Designing a minibinder against a fungal N-terminal domain-containing protein from leotiomyceta

Target sequence: MSFGFSSGNFIAAIELANRIRKEFVNAPGQFKAISDEVRGLSITLQDIDINLSDHELNDQQQIRLQEISSSCRNVLNELEETARKYQVLEYKGGSLSIKAKRVWKRLNLEPEDIRKLRDRITSNVLLLSTFLGEISSQIITEAKRGIDQLNQKQNDQE

Starting binder: DDLAARLLRSARNLLRRIRAFRRAKKSGGDDDDAEEFIAYAKRALKEIEEDYRTFEELKKAAA

Predicted structure:
Amino acid sequence: MSFGFSSGNFIAAIELANRIRKEFVNAPGQFKAISDEVRGLSITLQDIDINLSDHELNDQQQIRLQEISSSCRNVLNELEETARKYQVLEYKGGSLSIKAKRVWKRLNLEPEDIRKLRDRITSNVLLLSTFLGEISSQIITEAKRGIDQLNQKQNDQE
Amino acid sequence: DDLAARLLRSARNLLRRIRAFRRAKKSGGDDDDAEEFIAYAKRALKEIEEDYRTFEELKKAAA
């Protein structure tokens, strides 16, 4: 990782989110929201990854981002594992070549264990959004300070 | 989403330009452009602050 925070762990969360989003694209209608919610999480993680590679975080911010990244990975892993209860293997192929493909069961209602995982995904998105807001506010404050310093120096030269 | 990425990118770019301008002045750079750069930076910051307020409003509405 450039600049000392674990981009490997963070990149793993992004890759996992993308894989899960793709897995849920063909899910039953009551699971459609999951694909959109995981896509939102993936986009947010990518935005942080792109911008943080060029911006230094203090030690506490690095620790907090690591904790959020781990939380994201944990909930996504649990979602993938739990979702398998609602999938089955489908066999397809010719006479000499049989392939197995995981397909979704028909569902009437969203399962409770899935709903609870959706709630945790939403909570992690809020944690990331809060983190983004704090970093953005810090950068804005530093830009204001920099402009004020330039104003002061310019006035002193007059 | 797109607002968050734009906000971070814009704020980071402005801060980077401010820091680069300060370095150029320390190296004996031309003073003629200082007033114009400060005016540009103030306008850019104002737009970034508006985007920040919008981002925070959208975050609260989603919570």

All structures and binding effects here are computed predictions, and none has been tested by experiment.

1. Say we put D1H into the starting binder, our first parent. Is the prediction a gain, a loss or no real change in binding? No real change. D1 sits in the loop at the binder's tip and only grazes target I43, T44 and D47, while histidine makes no lasting contact. There seems little to lose here, and the parent stays.

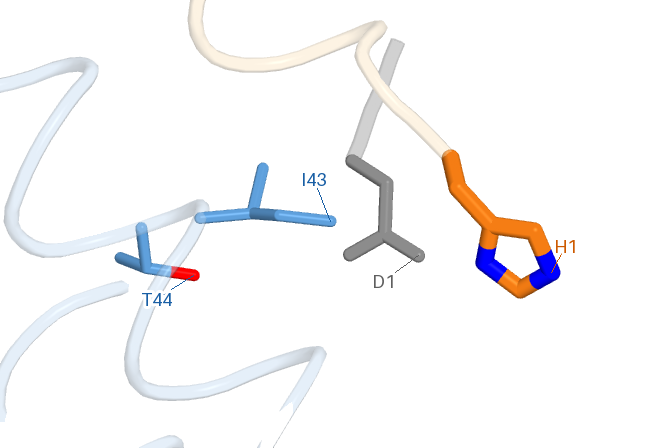
D1H near target I43 and T44, with the old side chain gray, the new one orange and target residues blue. Each close-up shows one of several predicted models, with close polar atoms joined by dashes; only those that persist from model to model count as bonds in the text.

2. What is the predicted consequence of A5P? Essentially unaltered binding. Proline rests against target D47 as alanine did, and binder R12 and L14 pick up contacts with target H55 and A143. Proline usually disrupts helices, but is probably tolerated this near the start of helix 1. The swap is not kept.

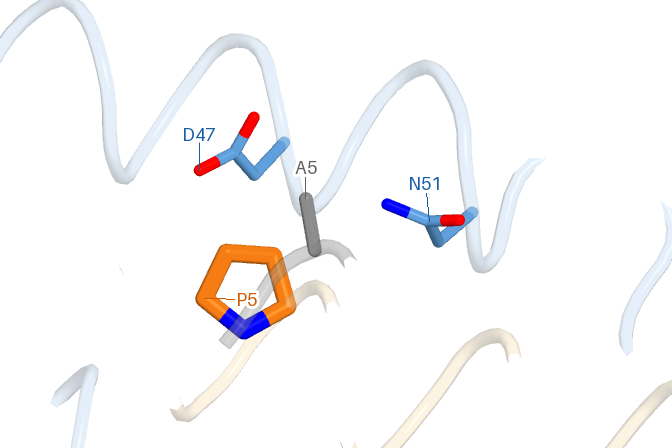
A5P beside target D47 and N51.

3. Suppose L14K, E49D and Y52H were present. Would we expect a poorer binder? Yes, a far poorer one, with no reliably modeled complex. In the parent, L14 brushes target A143, E49 forms a salt bridge with target K144, and Y52 lies across target G133, S136, S137 and I140. Adding charge near a nonpolar patch, shortening the acid and shrinking the ring could each hurt. All three are dropped.

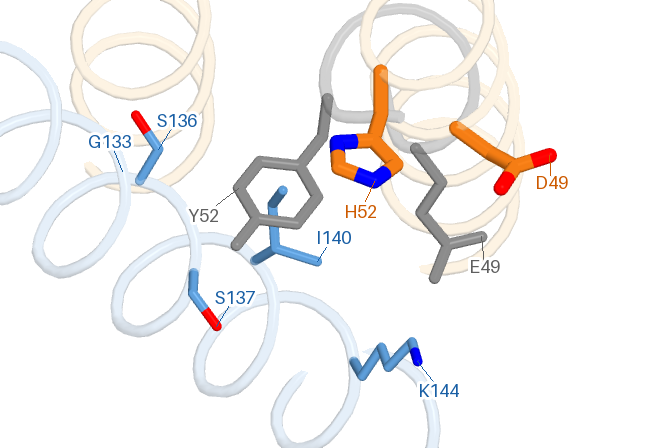
Y52H and E49D overlaid on the parent's pose, near target G133, S136, S137, I140 and K144.

4. Does D31N improve the fit to the target? No, predicted binding is about the same. D31, on helix 2, hardly reaches target Q157, whereas asparagine hydrogen-bonds to it. Binder D2 also comes near the like-charged target D47. A bond at the rim may be worth little because water competes for it. We keep the parent.

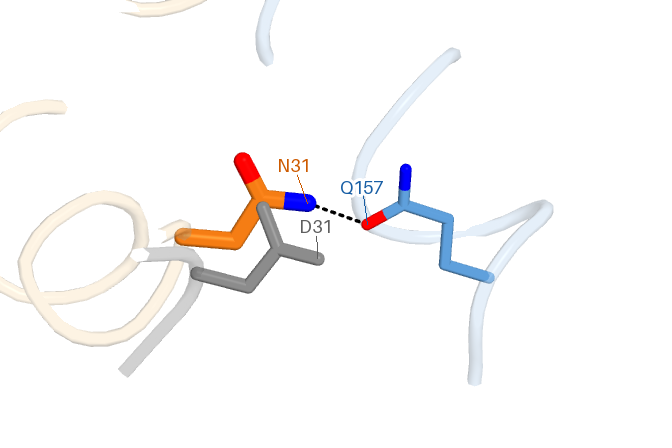
D31N beside target Q157.

5. Should I prioritize a binder carrying L8H, A11W and K42Y? No, predicted binding falls sharply, and no dependable binding arrangement emerges. In the parent, L8, A11 and K42 pack against target N51, I139 and I147, respectively. Tryptophan may be too large for the space alanine fills, though the three swaps cannot be judged separately. None is carried forward.

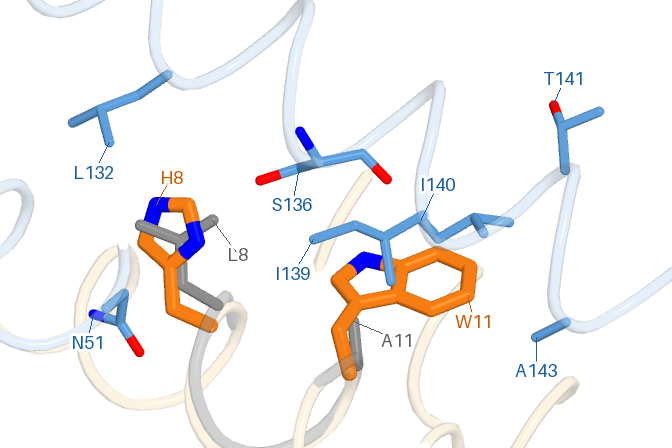
L8H and A11W overlaid on the parent's pose, near target N51, L132, S136, I139, I140, T141 and A143.

6. Does L45I confer better recognition of the target? No, predicted recognition worsens. Isoleucine keeps leucine's contacts with target K144 and I147 and adds A143, but binder Y52 loses its packing against target I140. Branching next to the backbone may shift how helix 2 sits, so shape seems to matter as well as hydrophobicity. Leucine stays.

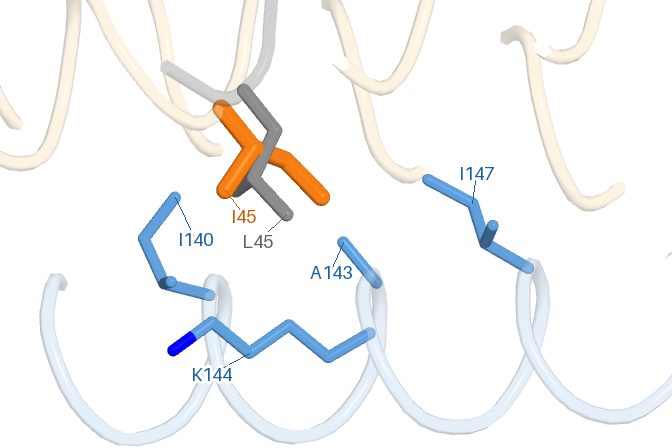
L45I among target I140, A143, K144 and I147.

7. Say we engineer A41W into the binder. Do we expect a gain, a loss or no real change? A large loss, and the complex can no longer be modeled with confidence. A41, on helix 2, sits against target I147. The likely explanation is that a methyl group fits there while an indole ring pushes the partners apart. The swap is discarded.

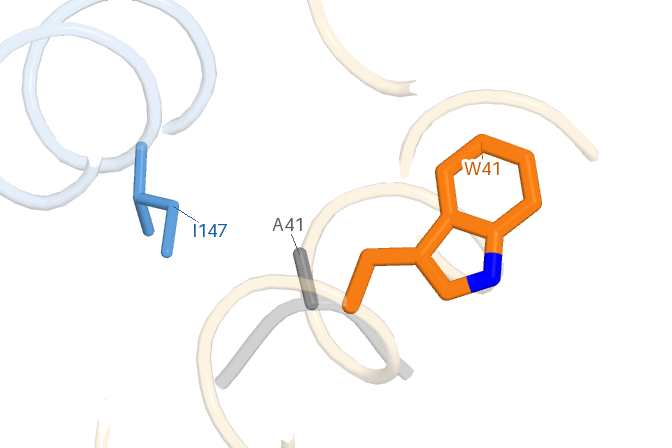
A41W overlaid on the parent's pose, beside target I147.

8. How does R12K affect binding? Predicted binding is enhanced. Lysine preserves arginine's salt bridge from helix 1 to target D54, and adds a hydrogen bond to the backbone of target N51 and packing against I139. Binder R9 and L14 also settle against target N51 and A143, although binder D2 approaches target D47. The slimmer positive side chain may let the helix seat more closely. This variant becomes the parent.

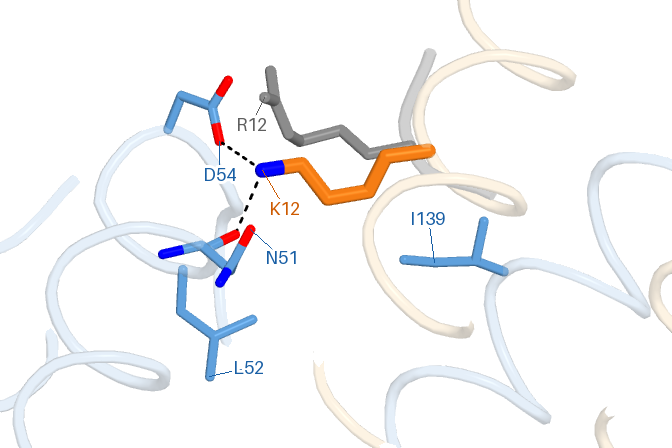
R12K with target N51, L52, D54 and I139.

9. Suppose G29D were present. Would the binder become poorer? No, it is predicted to be about as good as before. Neither glycine nor aspartate in this binder loop holds any contact with the target, which probably explains the indifference. The parent stands.

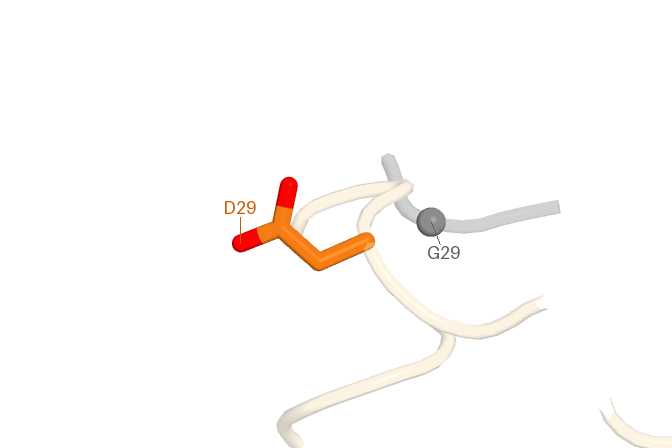
G29D, with no target residue close enough to draw.

10. Do L8F, R19N and K59P together improve complementarity? Not overall, as predicted binding is about unchanged. L8 touches target N51 and L52, while phenylalanine also reaches H55, L132, I135 and I139, and its backbone hydrogen-bonds to S136. However, R19N gives up a salt bridge to target E142, and K59P loses contact with target L126 and T130. Binder A5 and K12 lose packing too. Gains and losses may cancel, and the set is not kept.

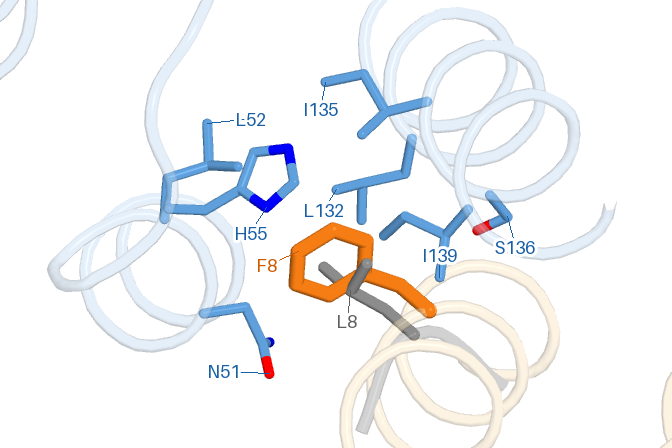
L8F among target N51, L52, H55, L132, I135, S136 and I139.

11. Is a variant with L8S, L45I and Y52N worth prioritizing? No, predicted binding drops steeply. Serine contacts target L132 and makes a backbone hydrogen bond to S136, but leaves N51 and L52. Asparagine barely reaches target G133, giving up tyrosine's packing on S137 and I140. Binder L7, K12 and L14 also lose contacts. L45I was unfavorable alone, and trading large side chains for small polar ones probably adds to the cost. The parent remains.

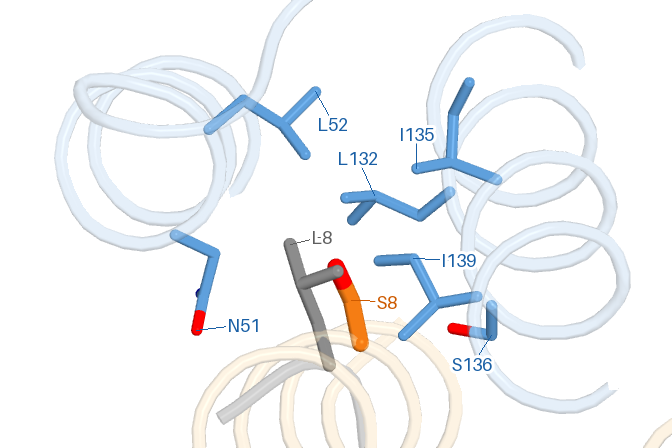
L8S near target N51, L52, L132, I135, S136 and I139.

12. Do R9S, A41M and A63M improve recognition of the target? No, recognition is predicted to worsen. Serine loses most of arginine's contact with target N51, and position 63 only skims target L126 either way. M41 still meets target I147, but binder F37 comes away from target L150. Crowding at 41 would fit step 7, though R9S may share the blame. These swaps are dropped.

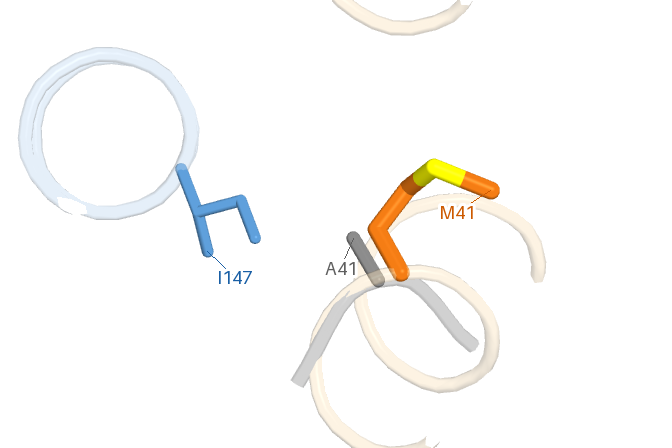
A41M against target I147.

13. Say we introduce D2T, L8F and K59V. Is the forecast a gain, a loss or no real change? A gain. Threonine replaces a repulsive charge near target D47 with side-chain and backbone hydrogen bonds to it. F8 again extends beyond target N51 and L52 to H55, L132, I135 and I139. V59 keeps target L126 but not T130, and binder K12 loses its N51 hydrogen bond and I139 packing. Charge relief and broader packing plausibly outweigh those losses, but no swap earns the credit alone. All three enter the new parent.

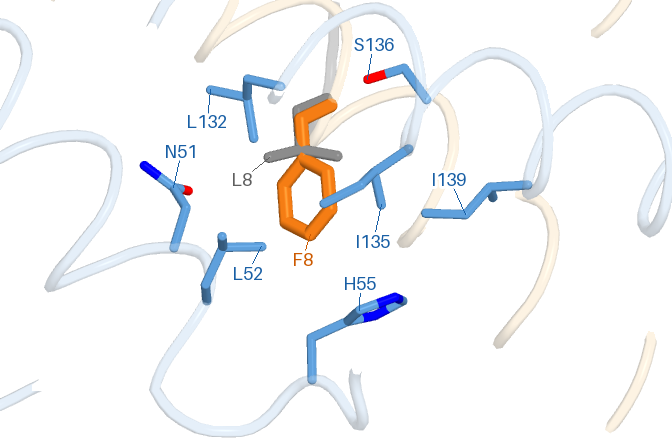
L8F with target N51, L52, H55, L132, I135, S136 and I139.

14. What do I18V, R22Q and G29D mean for binding? It is predicted to be largely unaltered. Valine retains target G146 and I147 but no longer reaches A143. Glutamine keeps arginine's hydrogen bond to target Q149 and packing on L150, without placing a positive charge near K153. D29 stays clear of the target. A small packing loss may offset the charge relief, and the parent is retained.

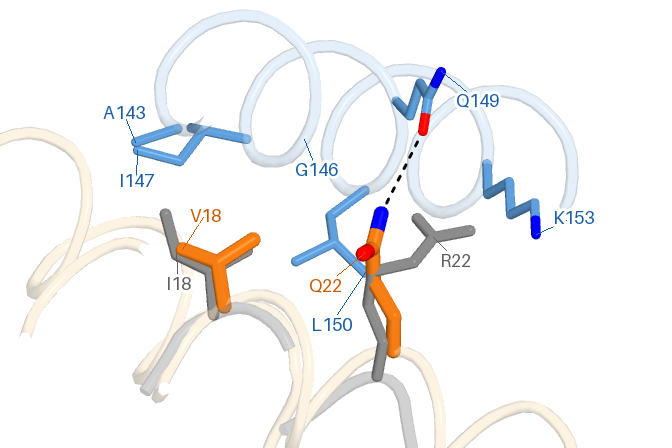
I18V and R22Q near target A143, G146, I147, Q149, L150 and K153.

15. Suppose F8Y were present. Would we have a poorer binder? No, one expected to be about as good. Tyrosine keeps most of phenylalanine's packing and hydrogen-bonds to target H55 and the N51 backbone, while its own backbone bonds to target S136. These bonds may only repay the cost of taking polar groups out of water. F8 stays.

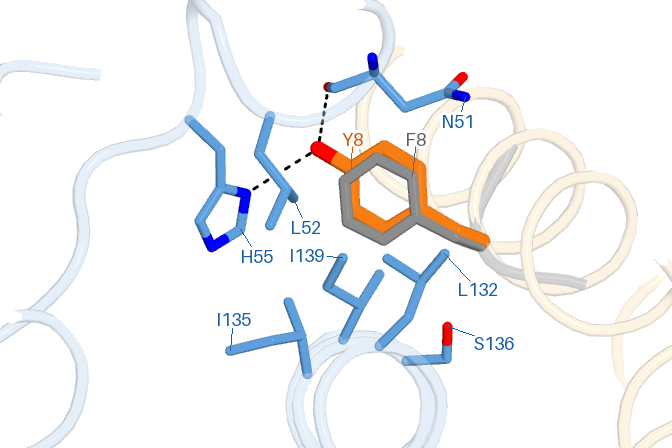
F8Y among target N51, L52, H55, L132, I135, S136 and I139.

16. Do A4D, K12I and I48L make a better match to the target? No, predicted binding is much worse. D4 keeps alanine's contacts with target S129 and L132 and adds a hydrogen bond to S129. L48 meets target I140 as isoleucine did. I12 packs against target H55 and I139 but cannot form the D54 salt bridge, and binder T2, R9 and V59 lose contacts. The missing bridge is a suspect, as is the new charge beside target L132. None is kept.

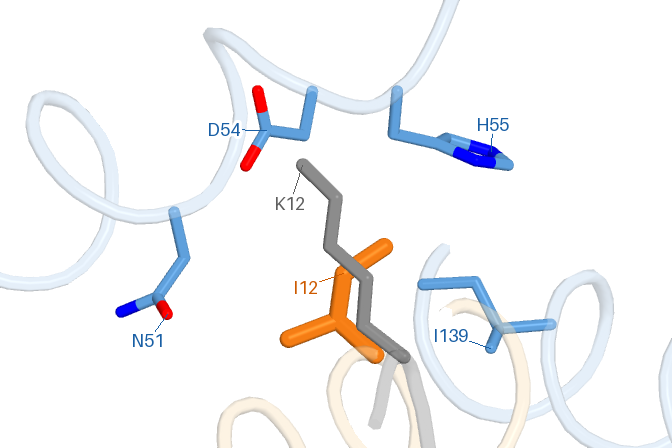
K12I near target N51, D54, H55 and I139.

17. Should I prioritize R16F, I18V and E49Q? There is no particular reason to, since predicted binding hardly moves. R16F and E49Q remove salt bridges to target D54 and K144, and valine again loses target A143. Binder K42 trades packing on target I147 for a hydrogen bond to N151. These bridges appear dispensable here, perhaps because they are exposed to water. The parent is unchanged.

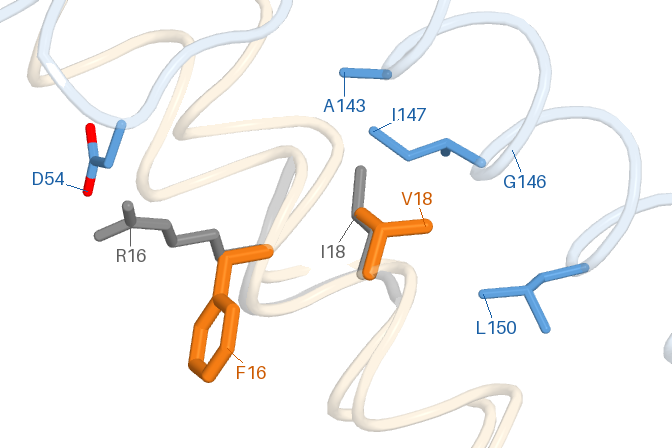
I18V and R16F near target D54, A143, G146, I147 and L150.

18. Does A62I confer improved recognition? No, predicted recognition is about the same. At the end of helix 2, isoleucine packs against target L126, which alanine barely reached. A contact at a potentially frayed helix end may add little, and the swap is not adopted.

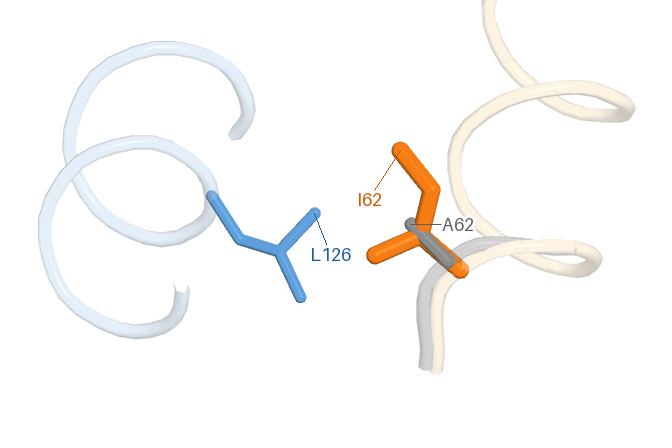
A62I beside target L126.

The best design comes from step 13 and carries D2T, L8F, R12K and K59V. It is predicted to bind far better than the starting binder, with a confidently modeled interface.

Final binder: DTLAARLFRSAKNLLRRIRAFRRAKKSGGDDDDAEEFIAYAKRALKEIEEDYRTFEELVKAAA

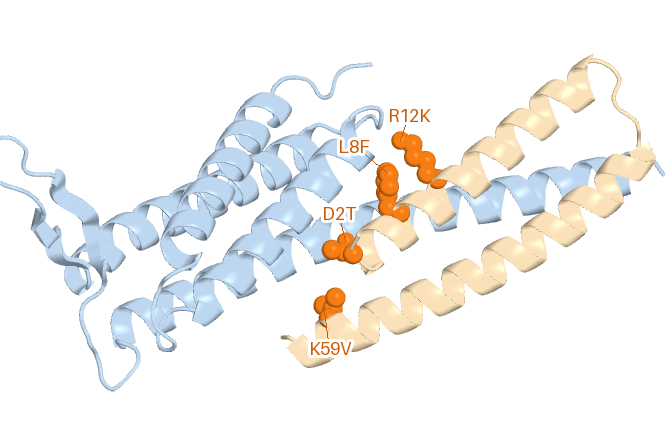
The final complex, with the target pale blue, the binder pale orange and side chains that differ from the start as orange spheres.

The predictions favor a binder that covers the target's helical face from L126 to L150 with closely fitted, mostly nonpolar side chains. Helix 1 supplies A11, L15, I18 and F21 against target I139, A143, I147 and L150. Helix 2 supplies F37, I38, A41, L45, I48 and Y52 along target L150, I147 and I140. Several of these were never varied, so their importance is inferred from contacts. The clearest preferences are for small alanine over tryptophan at binder position 41, and leucine over isoleucine at 45.

The models also favor lysine at binder position 12 to pair with target D54. The best combination has an aromatic ring at 8, spanning target L52, L132, I135 and I139, a neutral hydrogen-bonding residue at 2 beside target D47, and valine at 59 against target L126.

The predictions argue against bulk at binder position 41. On the weaker evidence of combined swaps, they also discourage bulk at 11, smaller polar residues at 8 and 52, and removing the charge at 12. Changes at the binder's very tips, in its connecting loop or at the rim of the interface offer little predicted benefit.